Our target was an autophagy-related protein from a eukaryote, possibly a single domain of it, and our binder was a nanobody.

Here is the target: MAKSSFKQEHDLEKRRAEASRIREKYTDRIPVIVEKAERSDIPNIDKKKYLVPADLTVGQFVYVIRKRIKLSAEKAIFIFVDNVLPPTGAIMSSIYDEKKDEDGFLYVTYSGENTFGDLNLV

And the starting nanobody: QVQLVETGGGLVQPGGSLRLSCTASGFTIDNHIFNWVRQAPGKGLEWLSGIIGAVGQTYYADSVKGRFTISRDNAKNTLYLQMNSLQPDDTAVYFCAKAEITLKDDIISLKFDIWGQGTQVTVSS

Folding the sequences together gives this model.
């Protein structure tokens, strides 16, 4: 639903070719695009494309994102795939197999806010 | 010299409980990535649980979620794995390991750079 700048900058054929090239060259990695949720005030990420080990957990991937945006330890971060929070123990390749885009990338958004959790706790 | 040492393994009956300890020396545990991993006889390594960052966020494999609890005590420089409702297929050597996650260009790599020696857990009636 939210626009993807990666999809706006690159047409489908180029994205599909790139995802295929990554999967062929790095058979133990999955190609992932990381973008900030539109409404969030959390810092922007300047690198969107990541080659993620197939056995990396969601929690370990969040740690990479936290370090990349230099988010202080007390600040919350949440990641979403198809607007759903995956469990932190889930394996990234399992999510990829189920939720990858038609172009072969898995799209992940991050936010400083869990809209359901934060609203319920305020 | 950096080291991780597991203790607390042993023989336990099905349905029983056991707490494993992993004590670090030569470095502090308070801001690193630690994991519990096991290897059943004749099988490969199976990741079980992890604790990450200064806050100590935890995560679990589906196979142990609800039964196993990872924790740490920074004052004792020790990690724990509380294992409940143990069954014969939990029989394995259990390792604690420090992980390092690196990003080079756009490639993320996970490496376990310090391993303990392992502790045997046997679940048998």
């Amino acid at each position: 639903m939210a626009k993807s700048s990666f999809k706006q900058e690159h047409d489908l054929e180029k994205r599909r070719a790139e995802a295929s090239r990554i999967r062929e060259k790095y058979t133990d990695r999955i190609p992932v695009i990381v973008e900030k949720a539109e409404r969030s005030d959390i810092p922007n990420i300047d690198k969107k494309k990541y080659l993620v080990p197939a056995d990396l957990t969601v929690g370990q991937f969040v740690y990479v994102i936290r370090k990349r945006i230099k988010l202080s330890a007390e600040k919350a971060i949440f990641i979403f795939v198809d607007n759903v929070l995956p469990p932190t123990g889930a394996i990234m390749s399992s999510i990829y197999d189920e939720k990858k885009d038609e172009d072969g990338f898995l799209y992940v958004t991050y936010s400083g806010e869990n809209t359901f959790g934060d609203l319920n706790l305020v | 010299q950096v080291q991780l040492v597991e203790t607390g393994g042993g023989l336990v009956q099905p349905g029983g409980s056991l707490r494993l300890s992993c004590t670090a020396s030569g470095f502090t545990i308070d801001n690193h990535i630690f994991n519990w991993v096991r290897q059943a006889p004749g099988k490969g390594l199976e990741w079980l649980s992890g604790i990450i960052g200064a806050v100590g966020q935890t995560y679990y494999a589906d196979s142990v979620k609800g039964r196993f609890t990872i924790s740490r005590d920074n004052a004792k420089n020790t990690l724990y794995l509380q294992m409940n409702s143990l069954q014969p297929d939990d029989t394995a050597v259990y390792f604690c390991a420090k992980a390092e996650i690196t990003l080079k260009d756009d490639i993320i790599s996970l490496k376990f750079d310090i391993w303990g020696q392992g502790t045997q857990v046997t679940v048998s009636s």

The site ran from a target strand carrying K49 to P53, across a helix carrying Q60 and Y63, to nearby loops. Numbering is sequential along each chain, not by an antibody scheme. The complexes were all modeled, so every structure and binding outcome was computed rather than measured. Each round made substitutions in the best design so far, which I'll call the template.

We began with Y59->R, I101->L and S109->G. The tyrosine had lain against target T57, G59, Q60 and T88, the isoleucine had touched Q60, and the serine had hydrogen-bonded to R29. The variant showed far poorer predicted binding. It had no reliable pose, so contacts couldn't tell us why.

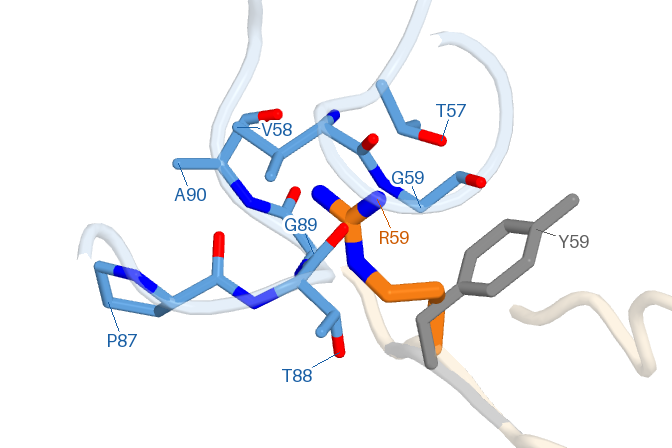
Y59->R laid onto the earlier pose near target T57 and T88, with the old side chain gray, the new one orange and target residues blue. In every panel, a dashed line is a polar contact in that particular model; the text follows the consensus of the predictions, so the two can differ.

Round two combined N35->R, D106->N and L110->V. Binder N35 had grazed target Q60, D106 had formed a salt bridge with target K49, and L110 had rested on target L56 and Q60. Against the target, this variant lost predicted affinity. Binder R35 and V110 made only glancing contact, while N106 kept a backbone hydrogen bond to target L51 but lost the salt bridge. Removing a negative charge beside lysines plausibly hurt, though that wasn't isolated.

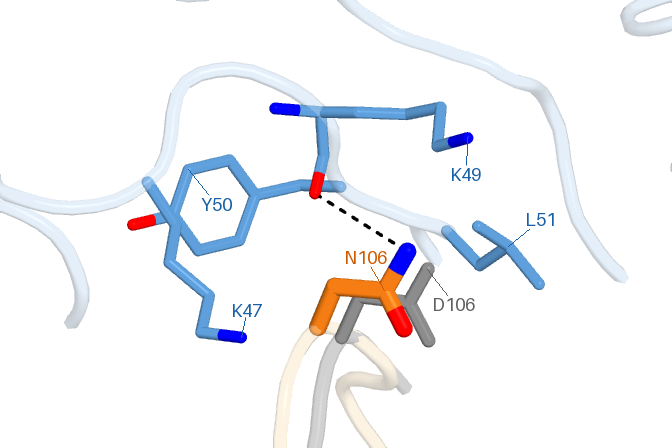
D106->N beside target K47, K49 and L51.

Next came V55->L, where the valine had touched target A73. The predicted effect on binding was neutral. Leucine met the same alanine, apparently gaining nothing from its length, and the template stayed.

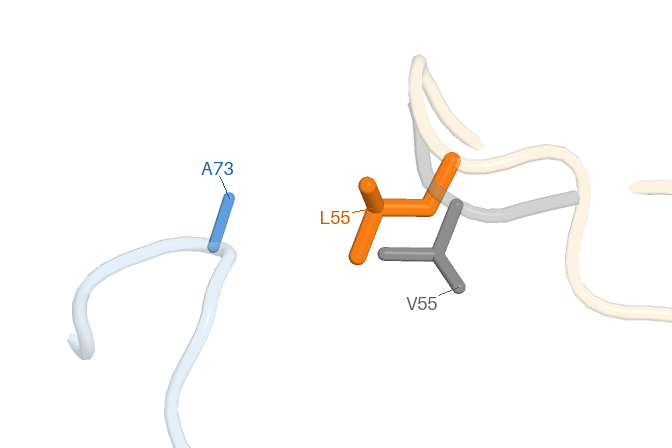
V55->L beside target A73.

Round four tried V55->A, Y59->T and L103->F, whose old side chains had touched target A73, the patch around Q60, and Y50, respectively. The variant showed essentially unchanged predicted binding and wasn't kept. Alanine let go, threonine sat on target T88 and G89, and phenylalanine reached V64 and R68, so gains may have offset losses.

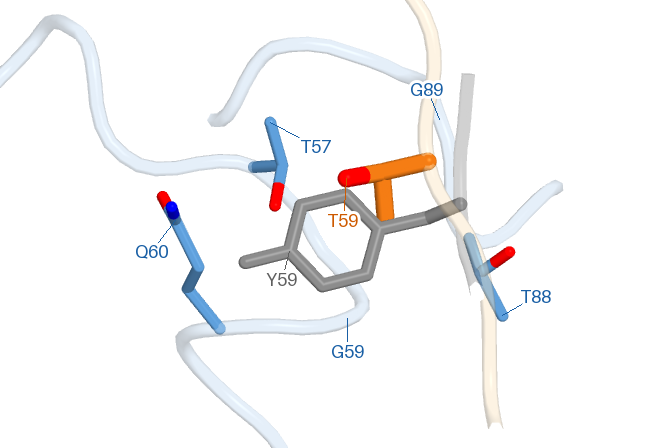
Y59->T near target Q60, T88 and G89.

Then we had I108->V, shortening a side chain nestled among target Y50, P53, F61 and V64. This brought no real change in computed affinity, so the starting design remained the template. Valine lost target F61 but kept the other neighbors and the backbone hydrogen bonds, which apparently sufficed.

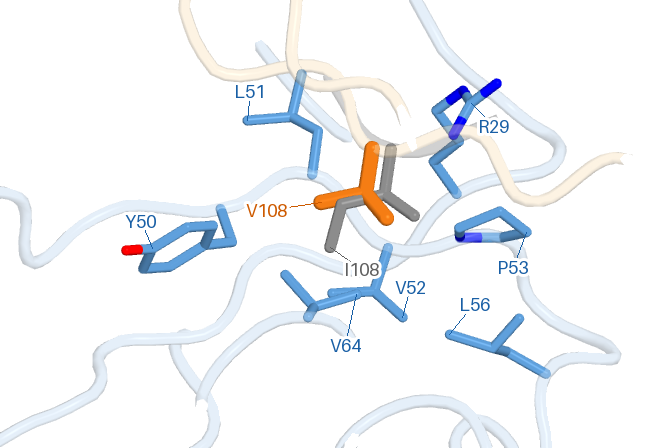
I108->V among target Y50, P53 and V64.

Round six brought A54->P, V55->Y, A99->L and S109->T. Neither alanine had held a steady contact, while the valine had touched target A73 and the serine R29. The effect on predicted binding was favorable, and all four entered the template. Tyrosine now spanned target Y63, R66 and A73, leucine reached Q60, threonine kept the hydrogen bond to R29, and proline brushed A73. The larger side chains probably covered more surface, but no single substitution can take the credit.

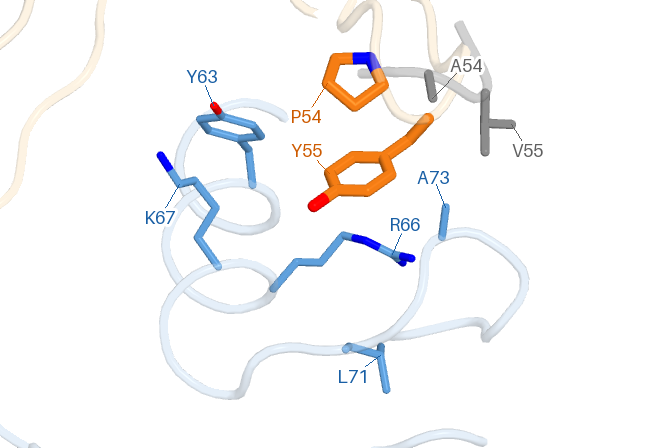
V55->Y and A54->P near target Y63, R66 and A73.

Round seven made L110->A, trimming a leucine that by then lay against target P53, D55 and L56. The variant showed better predicted binding and became the template. Alanine only skimmed target P53 and L56, and binder D106 lost a salt bridge to target K47. The contacts didn't explain the gain; perhaps leucine had crowded the loop.

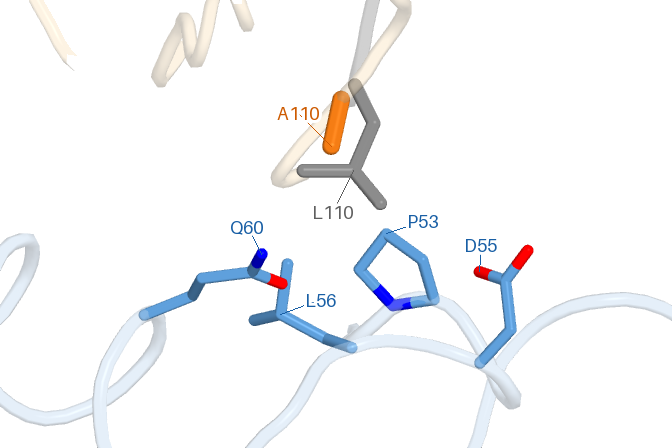
L110->A beside target P53, D55 and L56.

Next were N31->E, Q57->M and D105->G. The asparagine had lacked a steady partner, the glutamine had grazed target R66, and the aspartate K47. Modeled against the target, the variant gained affinity, and all three were carried forward. Methionine settled onto target G59, V62 and T88, and binder D106 regained its bridge to target K47, while the other two new residues added no contacts. A flexible, nonpolar side chain may suit that patch, although it wasn't tested alone.

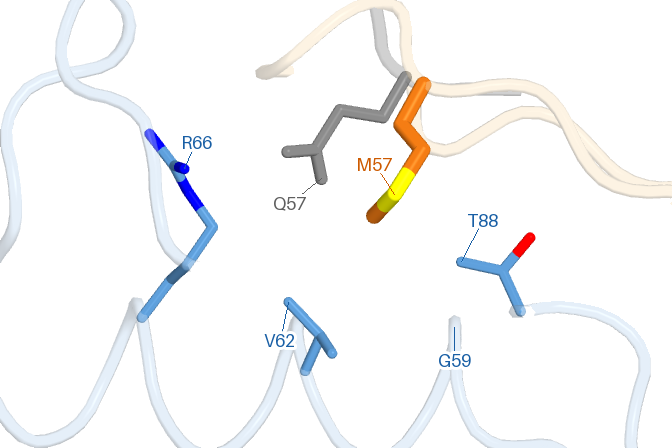
Q57->M near target G59, V62 and T88.

Round nine paired I52->M with Y55->G. Both old residues had leaned on target Y63, the tyrosine also on R66 and A73. The predicted effect was detrimental, and the template stayed. Methionine turned to target G59 and Q60, and glycine scarcely reached A73, so uncovering target Y63 was a likely cost.

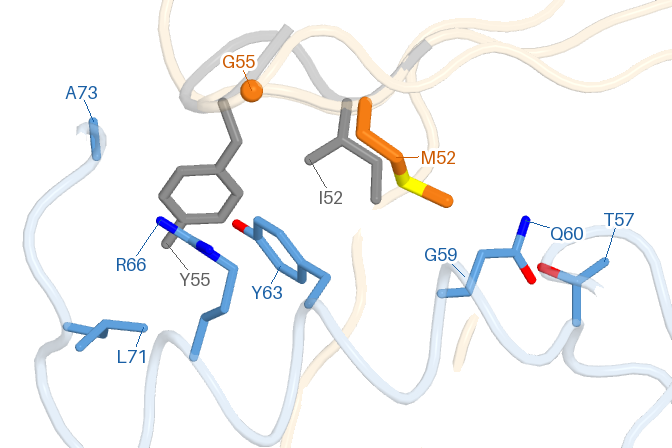
Y55->G and I52->M around target Q60, Y63 and A73.

Then came I33->S and G105->R, where isoleucine had packed against target Y63 and glycine had brushed K47. The variant showed poorer predicted binding and was dropped. Serine merely grazed target Q60, and arginine K47. Binder Y55 also slipped off target Y63, and binder D106 lost its K47 bridge. Both thinner packing and a positive charge near lysines could have contributed.

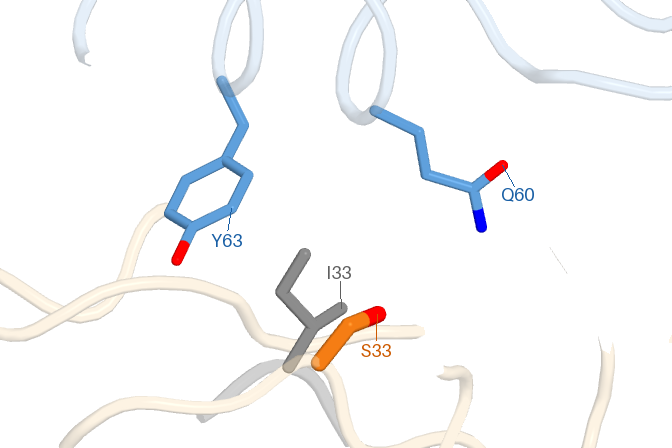
I33->S beside target Q60 and Y63.

Round eleven combined N35->Q, Y55->Q, I101->T and I107->F. Binder N35 had grazed target Q60, binder Y55 and I101 had both touched target Y63, and binder I107 had sat against target Y26 and L51. The result was a large loss in predicted affinity, and nothing was kept. The pose shifted, with phenylalanine reaching target E18, I22 and F105, and binder D106 approaching the like-charged E18. Binder Q35 hydrogen-bonded to target Q60, but neither Q55 nor T101 held target Y63. The bulky ring may have displaced the loop, though four simultaneous changes left that uncertain.

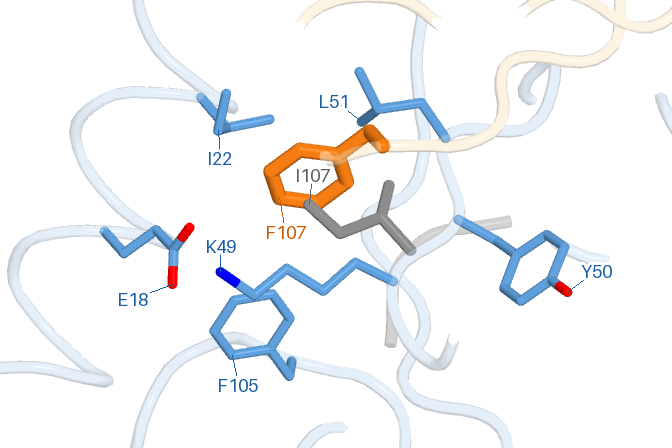
I107->F near target E18, I22 and L51, with the old binder laid onto the new pose.

Round twelve made I107->T alone, at that same contact with target Y26 and L51. Its effect on predicted binding was detrimental, leaving the template in place. Threonine hardly reached target R29 and L51, suggesting it was too small and polar for this greasy spot.

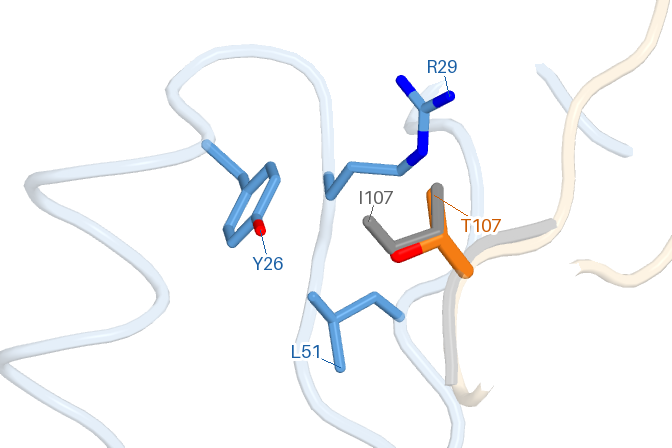
I107->T beside target Y26, R29 and L51.

Next we had F34->M and Y59->H. The phenylalanine had made no steady contact, while the tyrosine had touched target T57 and T88 and hydrogen-bonded to Q60. The variant showed better predicted binding, and both joined the template. Histidine stayed against the two threonines and hydrogen-bonded to target T57 instead. The smaller ring may have fitted better, though methionine, also out of contact, could have acted indirectly.

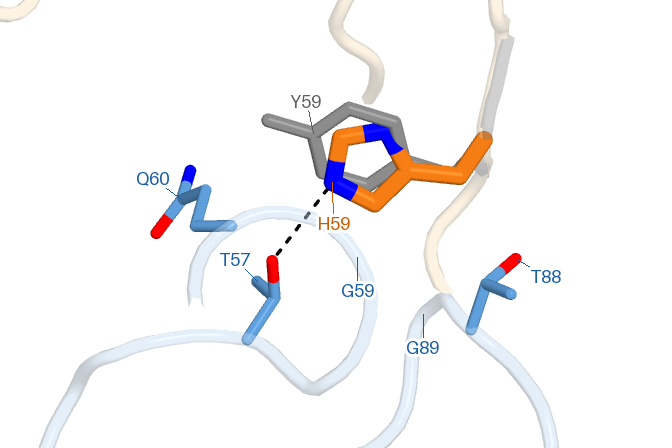
Y59->H near target T57, Q60 and T88.

Round fourteen tried P54->I and H59->N, replacing the proline that brushed target A73 and the histidine on T57 and T88. Against the target, this variant lost computed affinity and was set aside. Isoleucine pressed on target A73, while asparagine kept the T57 hydrogen bond but traded packing on both threonines for G89. Binder Y55 also left target Y63. The hydrogen bond apparently wasn't enough without the surrounding packing.

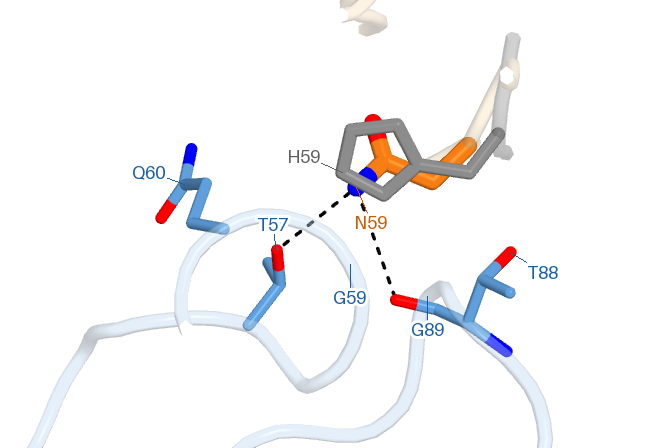
H59->N near target T57, T88 and G89.

Round fifteen made Y55->R, H59->Y and A110->S. The tyrosine had covered target Y63, R66 and A73, the histidine had held T57 and T88, and the alanine had skimmed P53 and L56. The predicted effect was strongly detrimental. Arginine moved to target A73 and E74, the restored tyrosine lacked the T57 hydrogen bond, and serine changed little. Binder I101 also left target Y63, so losing contact with that ring was again a plausible cause.

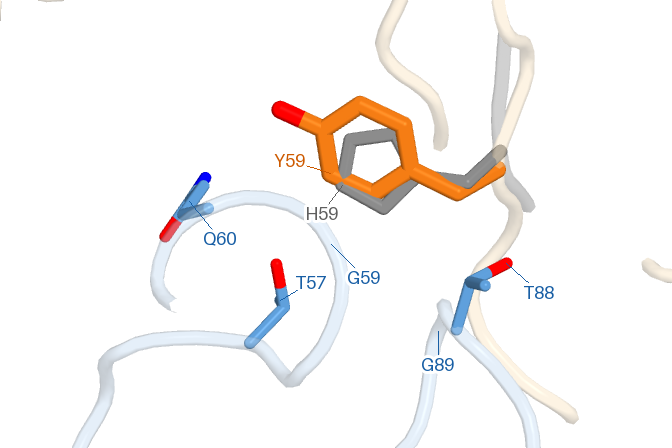
H59->Y near target T57, Q60 and T88.

So the best design was the template from round thirteen, predicted to bind far better than the start. It carried N31->E, F34->M, A54->P, V55->Y, Q57->M, Y59->H, A99->L, D105->G, S109->T and L110->A.

Here is its sequence: QVQLVETGGGLVQPGGSLRLSCTASGFTIDEHIMNWVRQAPGKGLEWLSGIIGPYGMTHYADSVKGRFTISRDNAKNTLYLQMNSLQPDDTAVYFCAKLEITLKGDIITAKFDIWGQGTQVTVSS

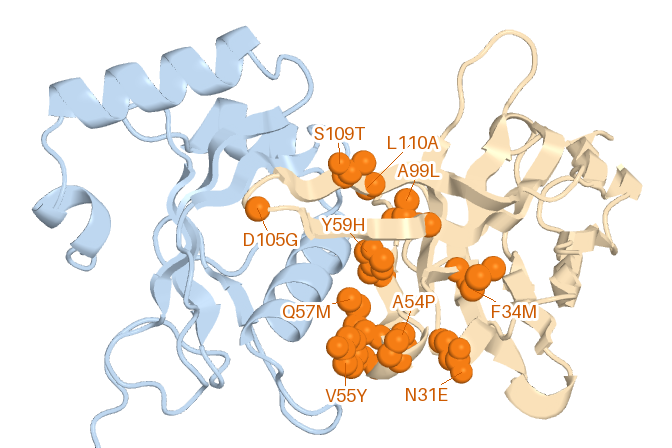
The final complex, with the target pale blue, the binder pale orange and side chains that differ from the start as orange spheres.

What, then, did this target want? Along its strand, the predictions favored a CDR3 loop held by backbone hydrogen bonds to target L51, with an acidic residue at binder 106 facing target K49, isoleucine at 107, a branched hydrophobic residue at 108 and a small alanine at 110. On its helix, they favored surrounding target Y63 with binder I33, I52, I101 and an aromatic Y55, alongside nonpolar M57 and L99, with binder H59 against target T57 and T88.

They disfavored a small polar residue at binder 107. Less certainly, because the substitutions came in groups, they also disfavored a bulky ring there, removing the charge at 106, and stripping the packing from target Y63.